The target is a helix-turn-helix domain-containing protein from Vibrio.

Target sequence: MTQKSKIELRRELGLRIKKARVKSELTLSELALMVGINRITLGRIEDGASQVGAFTLLSIANVTNRPFLWLMFGSDIPEEHKIIEGFDSVEGD

Starting antibody Fv, with each chain numbered sequentially: VH: QVQLQQSGTELMRPGASVKISCKAFGYTFTNYSINWMKQRPGQGLDWIGYIFPFNGITTNNRKFKGKATLTVDRSSSTAYMELSSLTSEDSAVYYCARMNPSNPRDPYWGQGTLVTVSA VL: DIVLTQSPTYLAVSLGQRATISCRASESVSYQGLNKFHWYQQKPGQPPKLLIYRASNLQSGIPARFSGSGSRTDFTLTINPVETDDVATYYCQQDLNLLVTFGSGTKLEIK

Computed backbone of the complex, before any changes:
């Protein structure tokens, strides 16, 4: 598989977070409120400009009803983890 | 089967506090917000606030600031609302409801809890 | 706060006729073309029941004679044809930015 830089991985993670939020029909303010961070910080996370902490990412997964592993890895999920049913149906991924 | 079961009728005196429970069944409690609503007899609905059980974060209607406190006990899958400094204006039916802003379909409402405050 | 103004407050309709209920928001409840706006039905002694979500989507288990339309600030609930089971109070509701408000209600009665 192509080895990606830390910056590329962070930007891809931010994009998946944004996709999960938009698919969940949440404003930036709404998701930020639900996960307990300010709107500016969430915006930077989505743009790949800031790292996301593990608990915040877990909160995002719970709020958006997305698998935590999908948020972390997206289409790069290790093969042994792709058996999670129903979570591959995220539209627009 | 998803169900929210609220605590029973409360007969209270002015100045007291009351804590209403909302026990969740049949789903993963931490995945959905719990909203609270007030409805006085023959009147409409007032939103009190919500709490997200995963992290305990709340958002309250300013109208109820200092009046209502929302909490959860994740181990018992139970949400609580405490009303302080009760007056006759607090006499109402109170509802808890499972809602999900990311998926607004299939909200589930508790049966309601009647609180009566009398002198 | 976003104020929802319902009209009429009371509506009496003959069986089989069309009932139309309007709700106007004091400011837009849309986010990127998506209306954070819903319709509820409440019968005495019962909690409210969702009829229409996102302005126009029929909730599972609700008869097709209920429909919703509108966008941004102006919304309409239509019941056609009206049946005896529809005697209830109807509320509009919005939840933009998680700040929930309800309309004052429309009480539907059969003539």
């Amino acid at each position: 598989m192509t080895q990606k830089s830390k910056i590329e991985l962070r930007r891809e993670l931010g994009l998946r977070i944004k996709k999960a939020r938009v698919k969940s029909e949440l404003t930036l303010s709404e998701l930020a409120l639900m996960v307990g961070i300010n709107r500016i910080t969430l915006g930077r996370i989505e743009d790949g400009a800031s790292q996301v902490g593990a608990f915040t990412l877990l909160s995002i997964a719970n709020v958006t009803n997305r698998p935590f592993l999908w948020l972390m890895f997206g289409s790069d999920i290790p093969e042994e983890h792709k058996i999670i049913e129903g979570f591959d149906s995220v539209e627009g991924d | 089967q998803v169900q929210l079961q609220q605590s029973g009728t409360e007969l209270m005196r002015p100045g007291a506090s009351v804590k209403i429970s909302c026990k969740a069944f049949g789903y993963t409690f931490t995945n959905y917000s719990i909203n609270w609503m007030k409805q006085r007899p023959g009147q409409g609905l007032d939103w009190i606030g919500y709490i997200f059980p995963f992290n305990g974060i709340t958002t309250n209607n300013r109208k109820f600031k200092g009046k209502a406190t929302l909490t959860v006990d994740r181990s018992s899958s139970t949400a609580y609302m405490e009303l302080s400094s009760l007056t006759s204006e607090d006499s109402a039916v109170y509802y808890c409801a499972r809602m999900n802003p990311s998926n607004p379909r299939d909200p589930y409402w508790g049966q309601g809890t009647l609180v009566t405050v009398s002198a | 706060d976003i104020v929802l103004t319902q009209s009429p407050t009371y509506l009496a309709v003959s069986l089989g006729q069309r009932a139309t209920i309007s709700c106007r928001a004091s400011e837009s409840v849309s986010y990127q073309g998506l209306n954070k706006f819903h319709w509820y039905q409440q019968k005495p002694g019962q909690p409210p029941k969702l009829l229409i979500y996102r302005a126009s989507n029929l909730q599972s288990g609700i008869p097709a004679r209920f429909s919703g339309s509108g966008s941004r600030t102006d919304f309409t609930l239509t019941i056609n044809p009206v049946e005896t089971d529809d005697v209830a109070t109807y509320y509009c509701q919005q939840d933009l930015n998680l700040l929930v408000t309800f309309g004052s209600g429309t009480k539907l009665e059969i003539k």

All structures, and all judgments of whether a swap strengthens, weakens or preserves binding, are computed rather than measured.

What is the expected effect of heavy N103R on binding? It is expected to enhance binding, and the variant becomes the baseline. In CDR-H3, heavy Asn103 has no steady contact with the target, whereas the arginine rests against target Asn65. The longer side chain probably spans a gap that asparagine cannot.

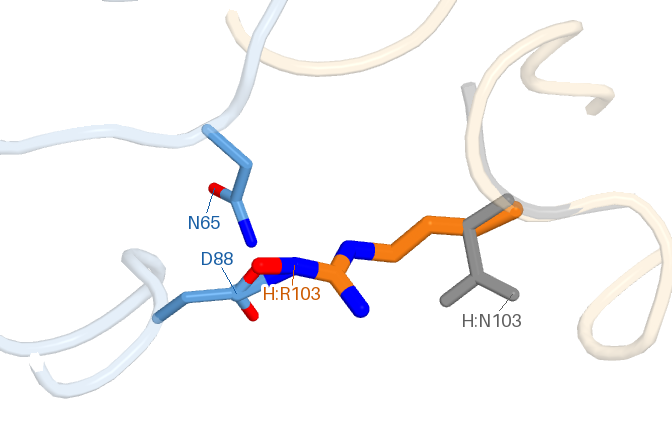
Heavy N103R near target Asn65 and Asp88, with the old side chain gray, the new one orange and target residues blue. These views use one predicted model apiece and draw its polar contacts as dashes; the text follows the consensus of the predictions, so the two can differ.

How do heavy R103L and light L98F together affect complex formation? It is predicted to be disfavoured, so the baseline stays. Heavy Leu103 gives up the contact with target Asn65. In CDR-L3, light Phe98 still meets target Glu30 and Met34 but trades Leu33 for Leu26. Either the lost reach or the bulkier ring could be responsible.

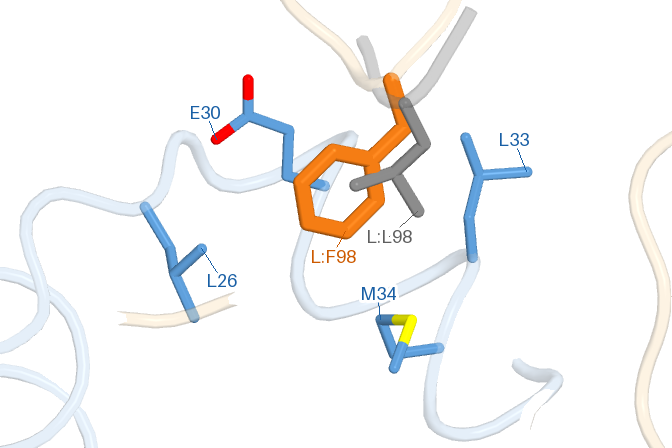
Light L98F with target Leu26, Glu30, Leu33 and Met34.

Does light L96F make a better, worse or equivalent binder? A roughly equivalent one is predicted, and the swap is not kept. Leucine and phenylalanine at this CDR-L3 position both only graze target Glu30, so the ring seems to find little to hold. Elsewhere, light Tyr31 gains a hydrogen bond to target Arg21, with no clear net benefit.

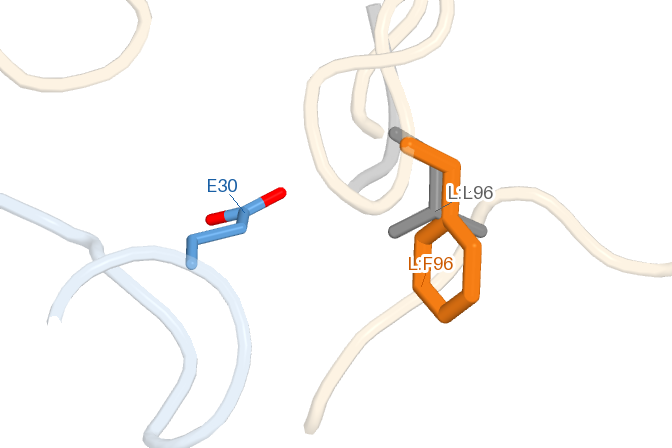
Light L96F beside target Glu30.

Is light Y31E affinity-enhancing, affinity-reducing or neutral? It is modelled as affinity-enhancing and joins the baseline. Both side chains lie against target Thr27 from CDR-L1, so direct contacts do not explain the gain. One possibility is a longer-range attraction between the glutamate and the positive charge of nearby target Arg21.

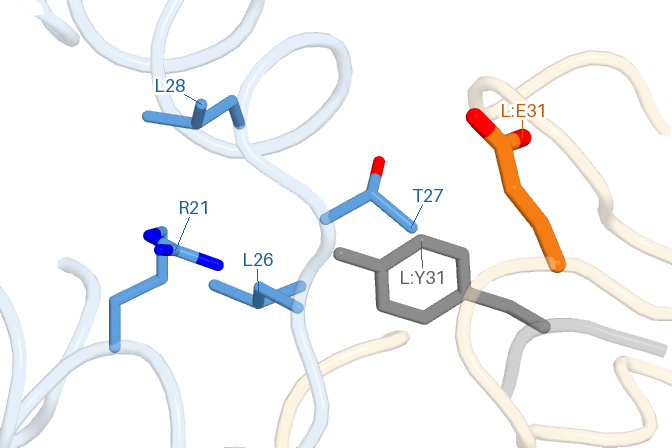
Light Y31E with target Arg21, Leu26, Thr27 and Leu28.

Does combining heavy P101G, light Q32E and light R54S help, hurt or make no difference? It is predicted to help, and all three swaps carry forward. In CDR-L1, light Gln32 has no steady partner, but Glu32 forms a salt bridge with target Arg21, leans on target Thr27 and hydrogen-bonds to the backbone of target Leu28. In CDR-L2, light Ser54 hydrogen-bonds to target Glu25, replacing the arginine's salt bridge and its bond to that residue's backbone.

In CDR-H3, heavy Pro101 sits against target Leu26 and Met34, while glycine merely brushes target Ser24 and Leu26. Heavy Ser102 also loses its packing against target Ser24 and Leu26, and light Leu34 picks up the latter. The new charge pair is a plausible source of the gain, but this step cannot separate the swaps.

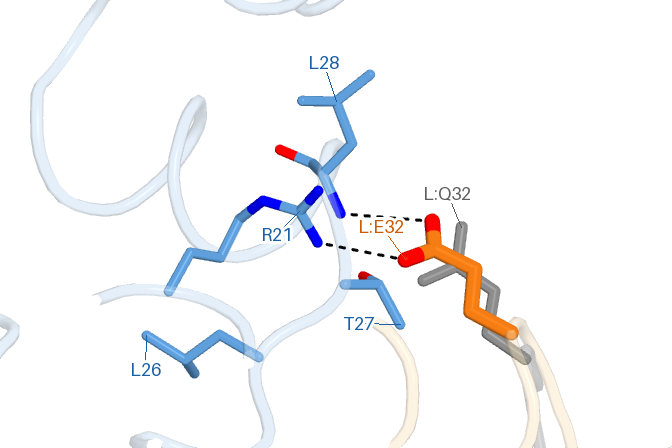
Light Q32E with target Arg21, Leu26, Thr27 and Leu28.

What should heavy S102G do to binding? It is expected to have little effect, and the baseline keeps its serine. This CDR-H3 residue only skims target Ser24, and glycine has no lasting contact. Heavy Asn100 gains a hydrogen bond to the backbone of target Val63, and heavy Arg103 reaches target Glu25. Meanwhile, heavy Asn31 loses its bond to target Asn65, and heavy Phe52 leaves target Met34. These changes may cancel out.

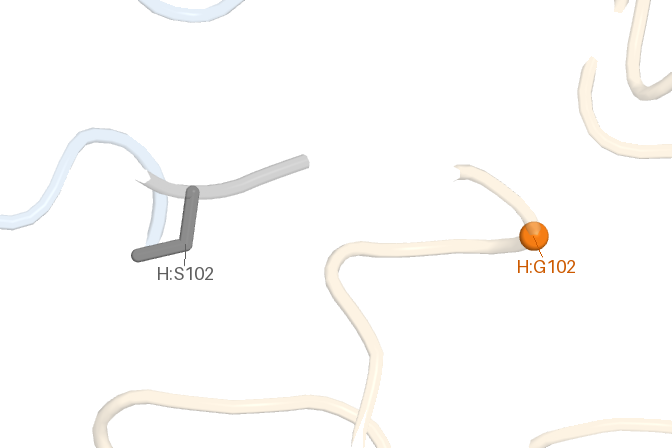
Heavy S102G, with the old binder laid onto the new pose and no target residue close enough to draw.

What happens to complex formation with heavy F54W and I57V, both in CDR-H2? It is predicted to be favoured, and the pair enters the baseline. Heavy Phe54 lies against target Phe55, Leu58, Ser59 and Asn62. Tryptophan instead settles on target Met34 and Val63 and hydrogen-bonds to the Met34 backbone. The shorter heavy Val57 loses the isoleucine's contact with target Val35.

Nearby, heavy Phe52 exchanges target Asn62 and Val63 for Leu33, and heavy Asn31 loses its bond to target Asn65. Tryptophan may suit this patch because it pairs a broad nonpolar face with a hydrogen-bond donor, although this step does not isolate it.

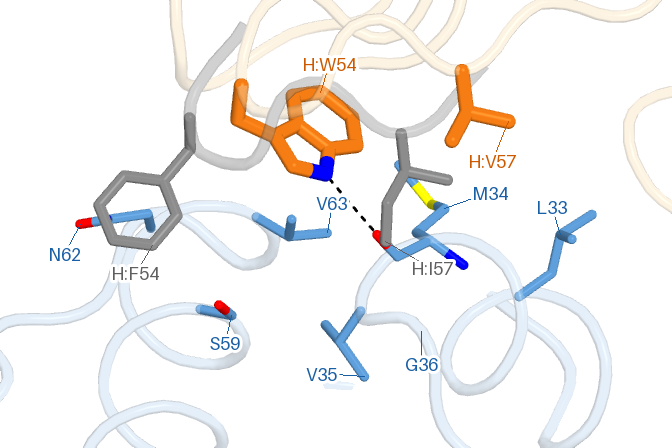
Heavy F54W and I57V with target residues including Met34, Val35, Asn62 and Val63.

Is the heavy Y50P variant a better binder, a worse one or an equivalent? It is computed to be far worse and is dropped. Heavy Tyr50 in CDR-H2 makes only glancing contact with target Leu33, and proline makes no steady contact. Yet the pose shifts: heavy Phe52 leaves target Leu33 and heavy Asn31 leaves target Asn62, while other heavy residues pick up target Glu25, Asn62 and Val63. The tyrosine may support its neighbours, and proline's constrained backbone could add strain.

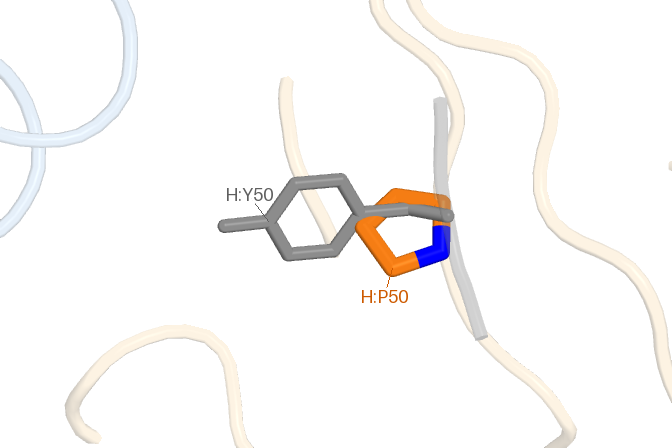
Heavy Y50P, with the old binder overlaid on the new pose and no target residue near enough to show.

Does heavy F52I raise affinity, reduce it or leave it alone? It greatly reduces predicted affinity, so the baseline stands. Heavy Phe52 in CDR-H2 covers target Leu33 and Met34, while isoleucine reaches only Met34. Heavy Trp54 also loses its hold on target Met34 and Val63 and meets Ser59 instead, as heavy Asn55 takes over the bond to the Met34 backbone. The flat ring probably both covers the nonpolar patch and positions the tryptophan.

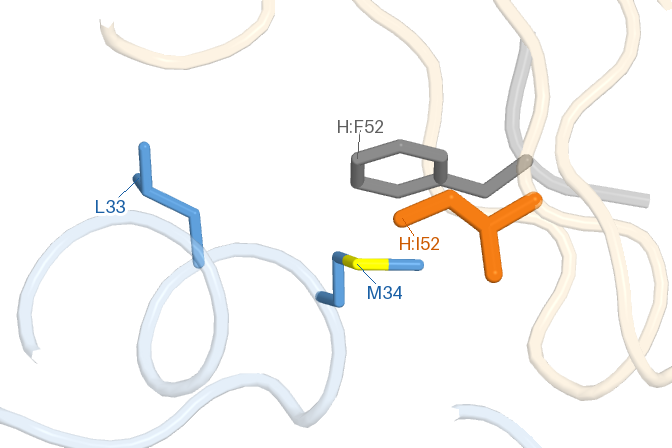
Heavy F52I with target Leu33 and Met34.

Are light E31Y and E32M together helpful, harmful or neutral? They are predicted to hurt badly, and neither is kept. Both glutamates touch target Thr27, and light Glu32 also engages target Arg21 and the Leu28 backbone. The variant docks differently: light Tyr31 bonds to the backbone of target Phe55 and rests on Leu58 and Ser59, while light Met32 just brushes target Met34, Val35 and Ser59. Removing the acidic pair may release an anchor that orients the antibody.

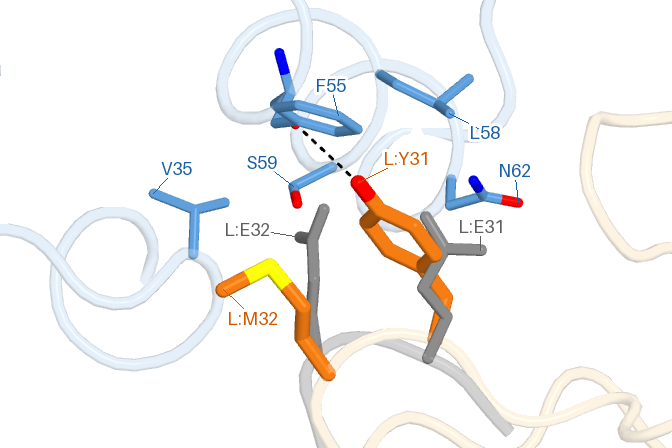
Light E31Y and E32M with target Val35, Phe55, Leu58, Ser59 and Asn62, the old binder laid onto the new pose.

What effect is expected from heavy Y50K with light E31D? Binding is expected to diminish sharply, and the baseline is unchanged. Light Asp31 keeps the contact with target Thr27, while heavy Lys50 loses the tyrosine's faint touch on target Leu33. Heavy Phe52 and Trp54 let go of target Leu33 and Met34 and meet target Val63 and Leu58, respectively. That rearrangement suggests the lysine is responsible, but the shorter aspartate may contribute.

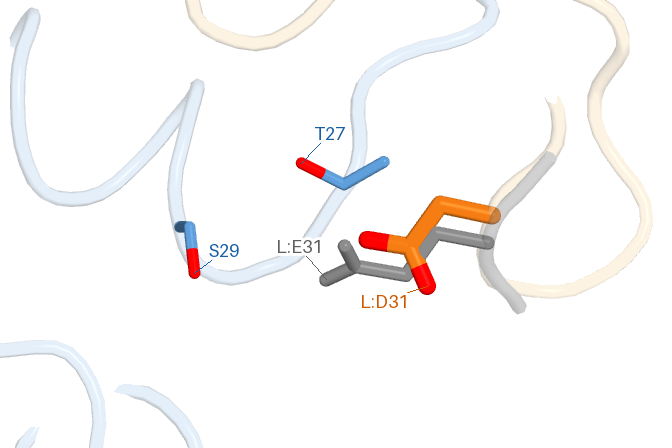
Light E31D with target Thr27 and Ser29.

How does heavy N31S bear on complex formation? It is predicted to leave it about the same and is not adopted. In CDR-H1, heavy Asn31 rests against target Asn62. Serine hydrogen-bonds to that residue instead, as does the backbone of heavy Thr30. Either small polar side chain seems adequate here.

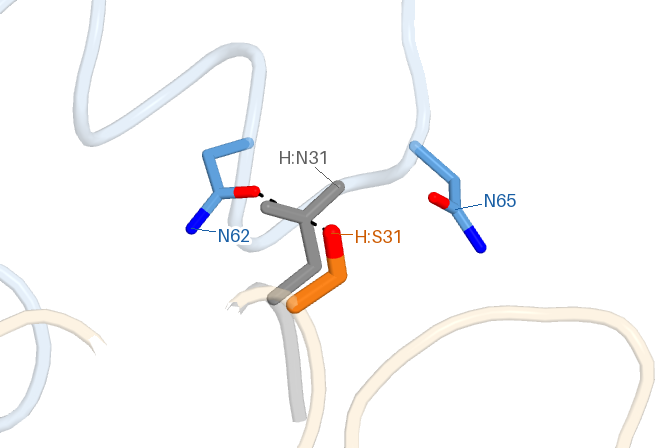
Heavy N31S with target Asn62 and Asn65.

Does heavy W54N give a better, worse or equivalent binder? The prediction is a far worse binder, so tryptophan stays. Asparagine touches only target Asn62, giving up the packing on target Met34 and Val63 and the bond to the Met34 backbone. Heavy Asn55 takes up that bond, and heavy Phe52 moves from target Leu33 to Val63. A small polar group apparently cannot replace the large ring's surface.

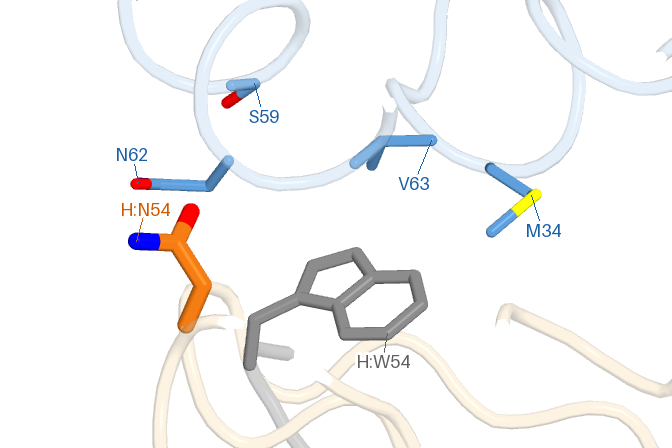
Heavy W54N with target Met34, Ser59, Asn62 and Val63.

Would light N97E count as affinity-enhancing, affinity-reducing or neutral? It is modelled as affinity-reducing and is set aside. This CDR-L3 residue hydrogen-bonds through its backbone to target Glu30 both before and after, so the contacts leave the loss unexplained. Repulsion between the two glutamates is a reasonable inference.

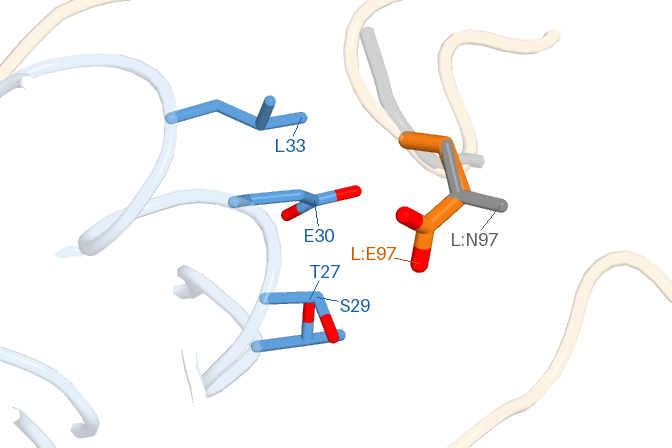
Light N97E with target Thr27, Ser29, Glu30 and Leu33.

Do heavy Y50L and light L34R help, hurt or change nothing? They are predicted to hurt greatly, and the baseline remains. Light Leu34 in CDR-L1 lies across target Glu25, Leu26 and Thr27, whereas arginine retains only Glu25. Heavy Leu50 lacks even the tyrosine's slight contact with target Leu33. The pose shifts, heavy Phe52 slides from target Leu33 to Asn62 and Val63, and heavy Trp54 loses its bond to the target Met34 backbone. Either swap could be at fault, though every step replacing heavy Tyr50 also separates heavy Phe52 from target Leu33.

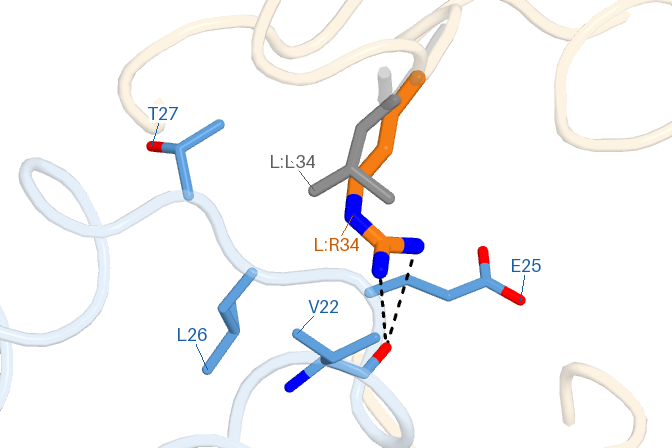
Light L34R with target Val22, Glu25, Leu26 and Thr27.

The best design overall carries heavy F54W, I57V, P101G and N103R with light Y31E, Q32E and R54S. It is predicted to bind far better than the starting antibody, and its interface is modelled with confidence.

Final sequence: VH: QVQLQQSGTELMRPGASVKISCKAFGYTFTNYSINWMKQRPGQGLDWIGYIFPWNGVTTNNRKFKGKATLTVDRSSSTAYMELSSLTSEDSAVYYCARMNGSRPRDPYWGQGTLVTVSA VL: DIVLTQSPTYLAVSLGQRATISCRASESVSEEGLNKFHWYQQKPGQPPKLLIYSASNLQSGIPARFSGSGSRTDFTLTINPVETDDVATYYCQQDLNLLVTFGSGTKLEIK

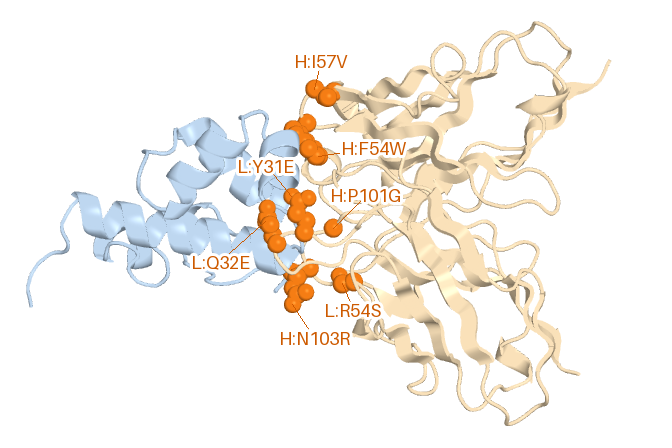
The whole final complex, with the target pale blue, the binder pale orange and side chains that differ from the start as orange spheres.

For this target, the predictions favour aromatic side chains over its nonpolar Leu33, Met34 and Val63: phenylalanine at heavy 52 and tryptophan at heavy 54, with heavy Tyr50 as a likely support. They favour glutamates at light 31 and 32, near target Arg21 and Thr27. Light Leu34 and Leu98 supply nonpolar packing, light Lys36 pairs with target Glu30, and light Ser54 hydrogen-bonds to target Glu25. Arginine is preferred to asparagine at heavy 103, although it has no steady contact in the final model.

The predictions argue against isoleucine at heavy 52, asparagine at heavy 54, removing the acidic CDR-L1 pair, and placing glutamate at light 97 beside target Glu30. They also discourage replacing heavy Tyr50, however little it touches the target. Heavy 31, heavy 102 and light 96 tolerate the swaps tried, with no clear predicted gain.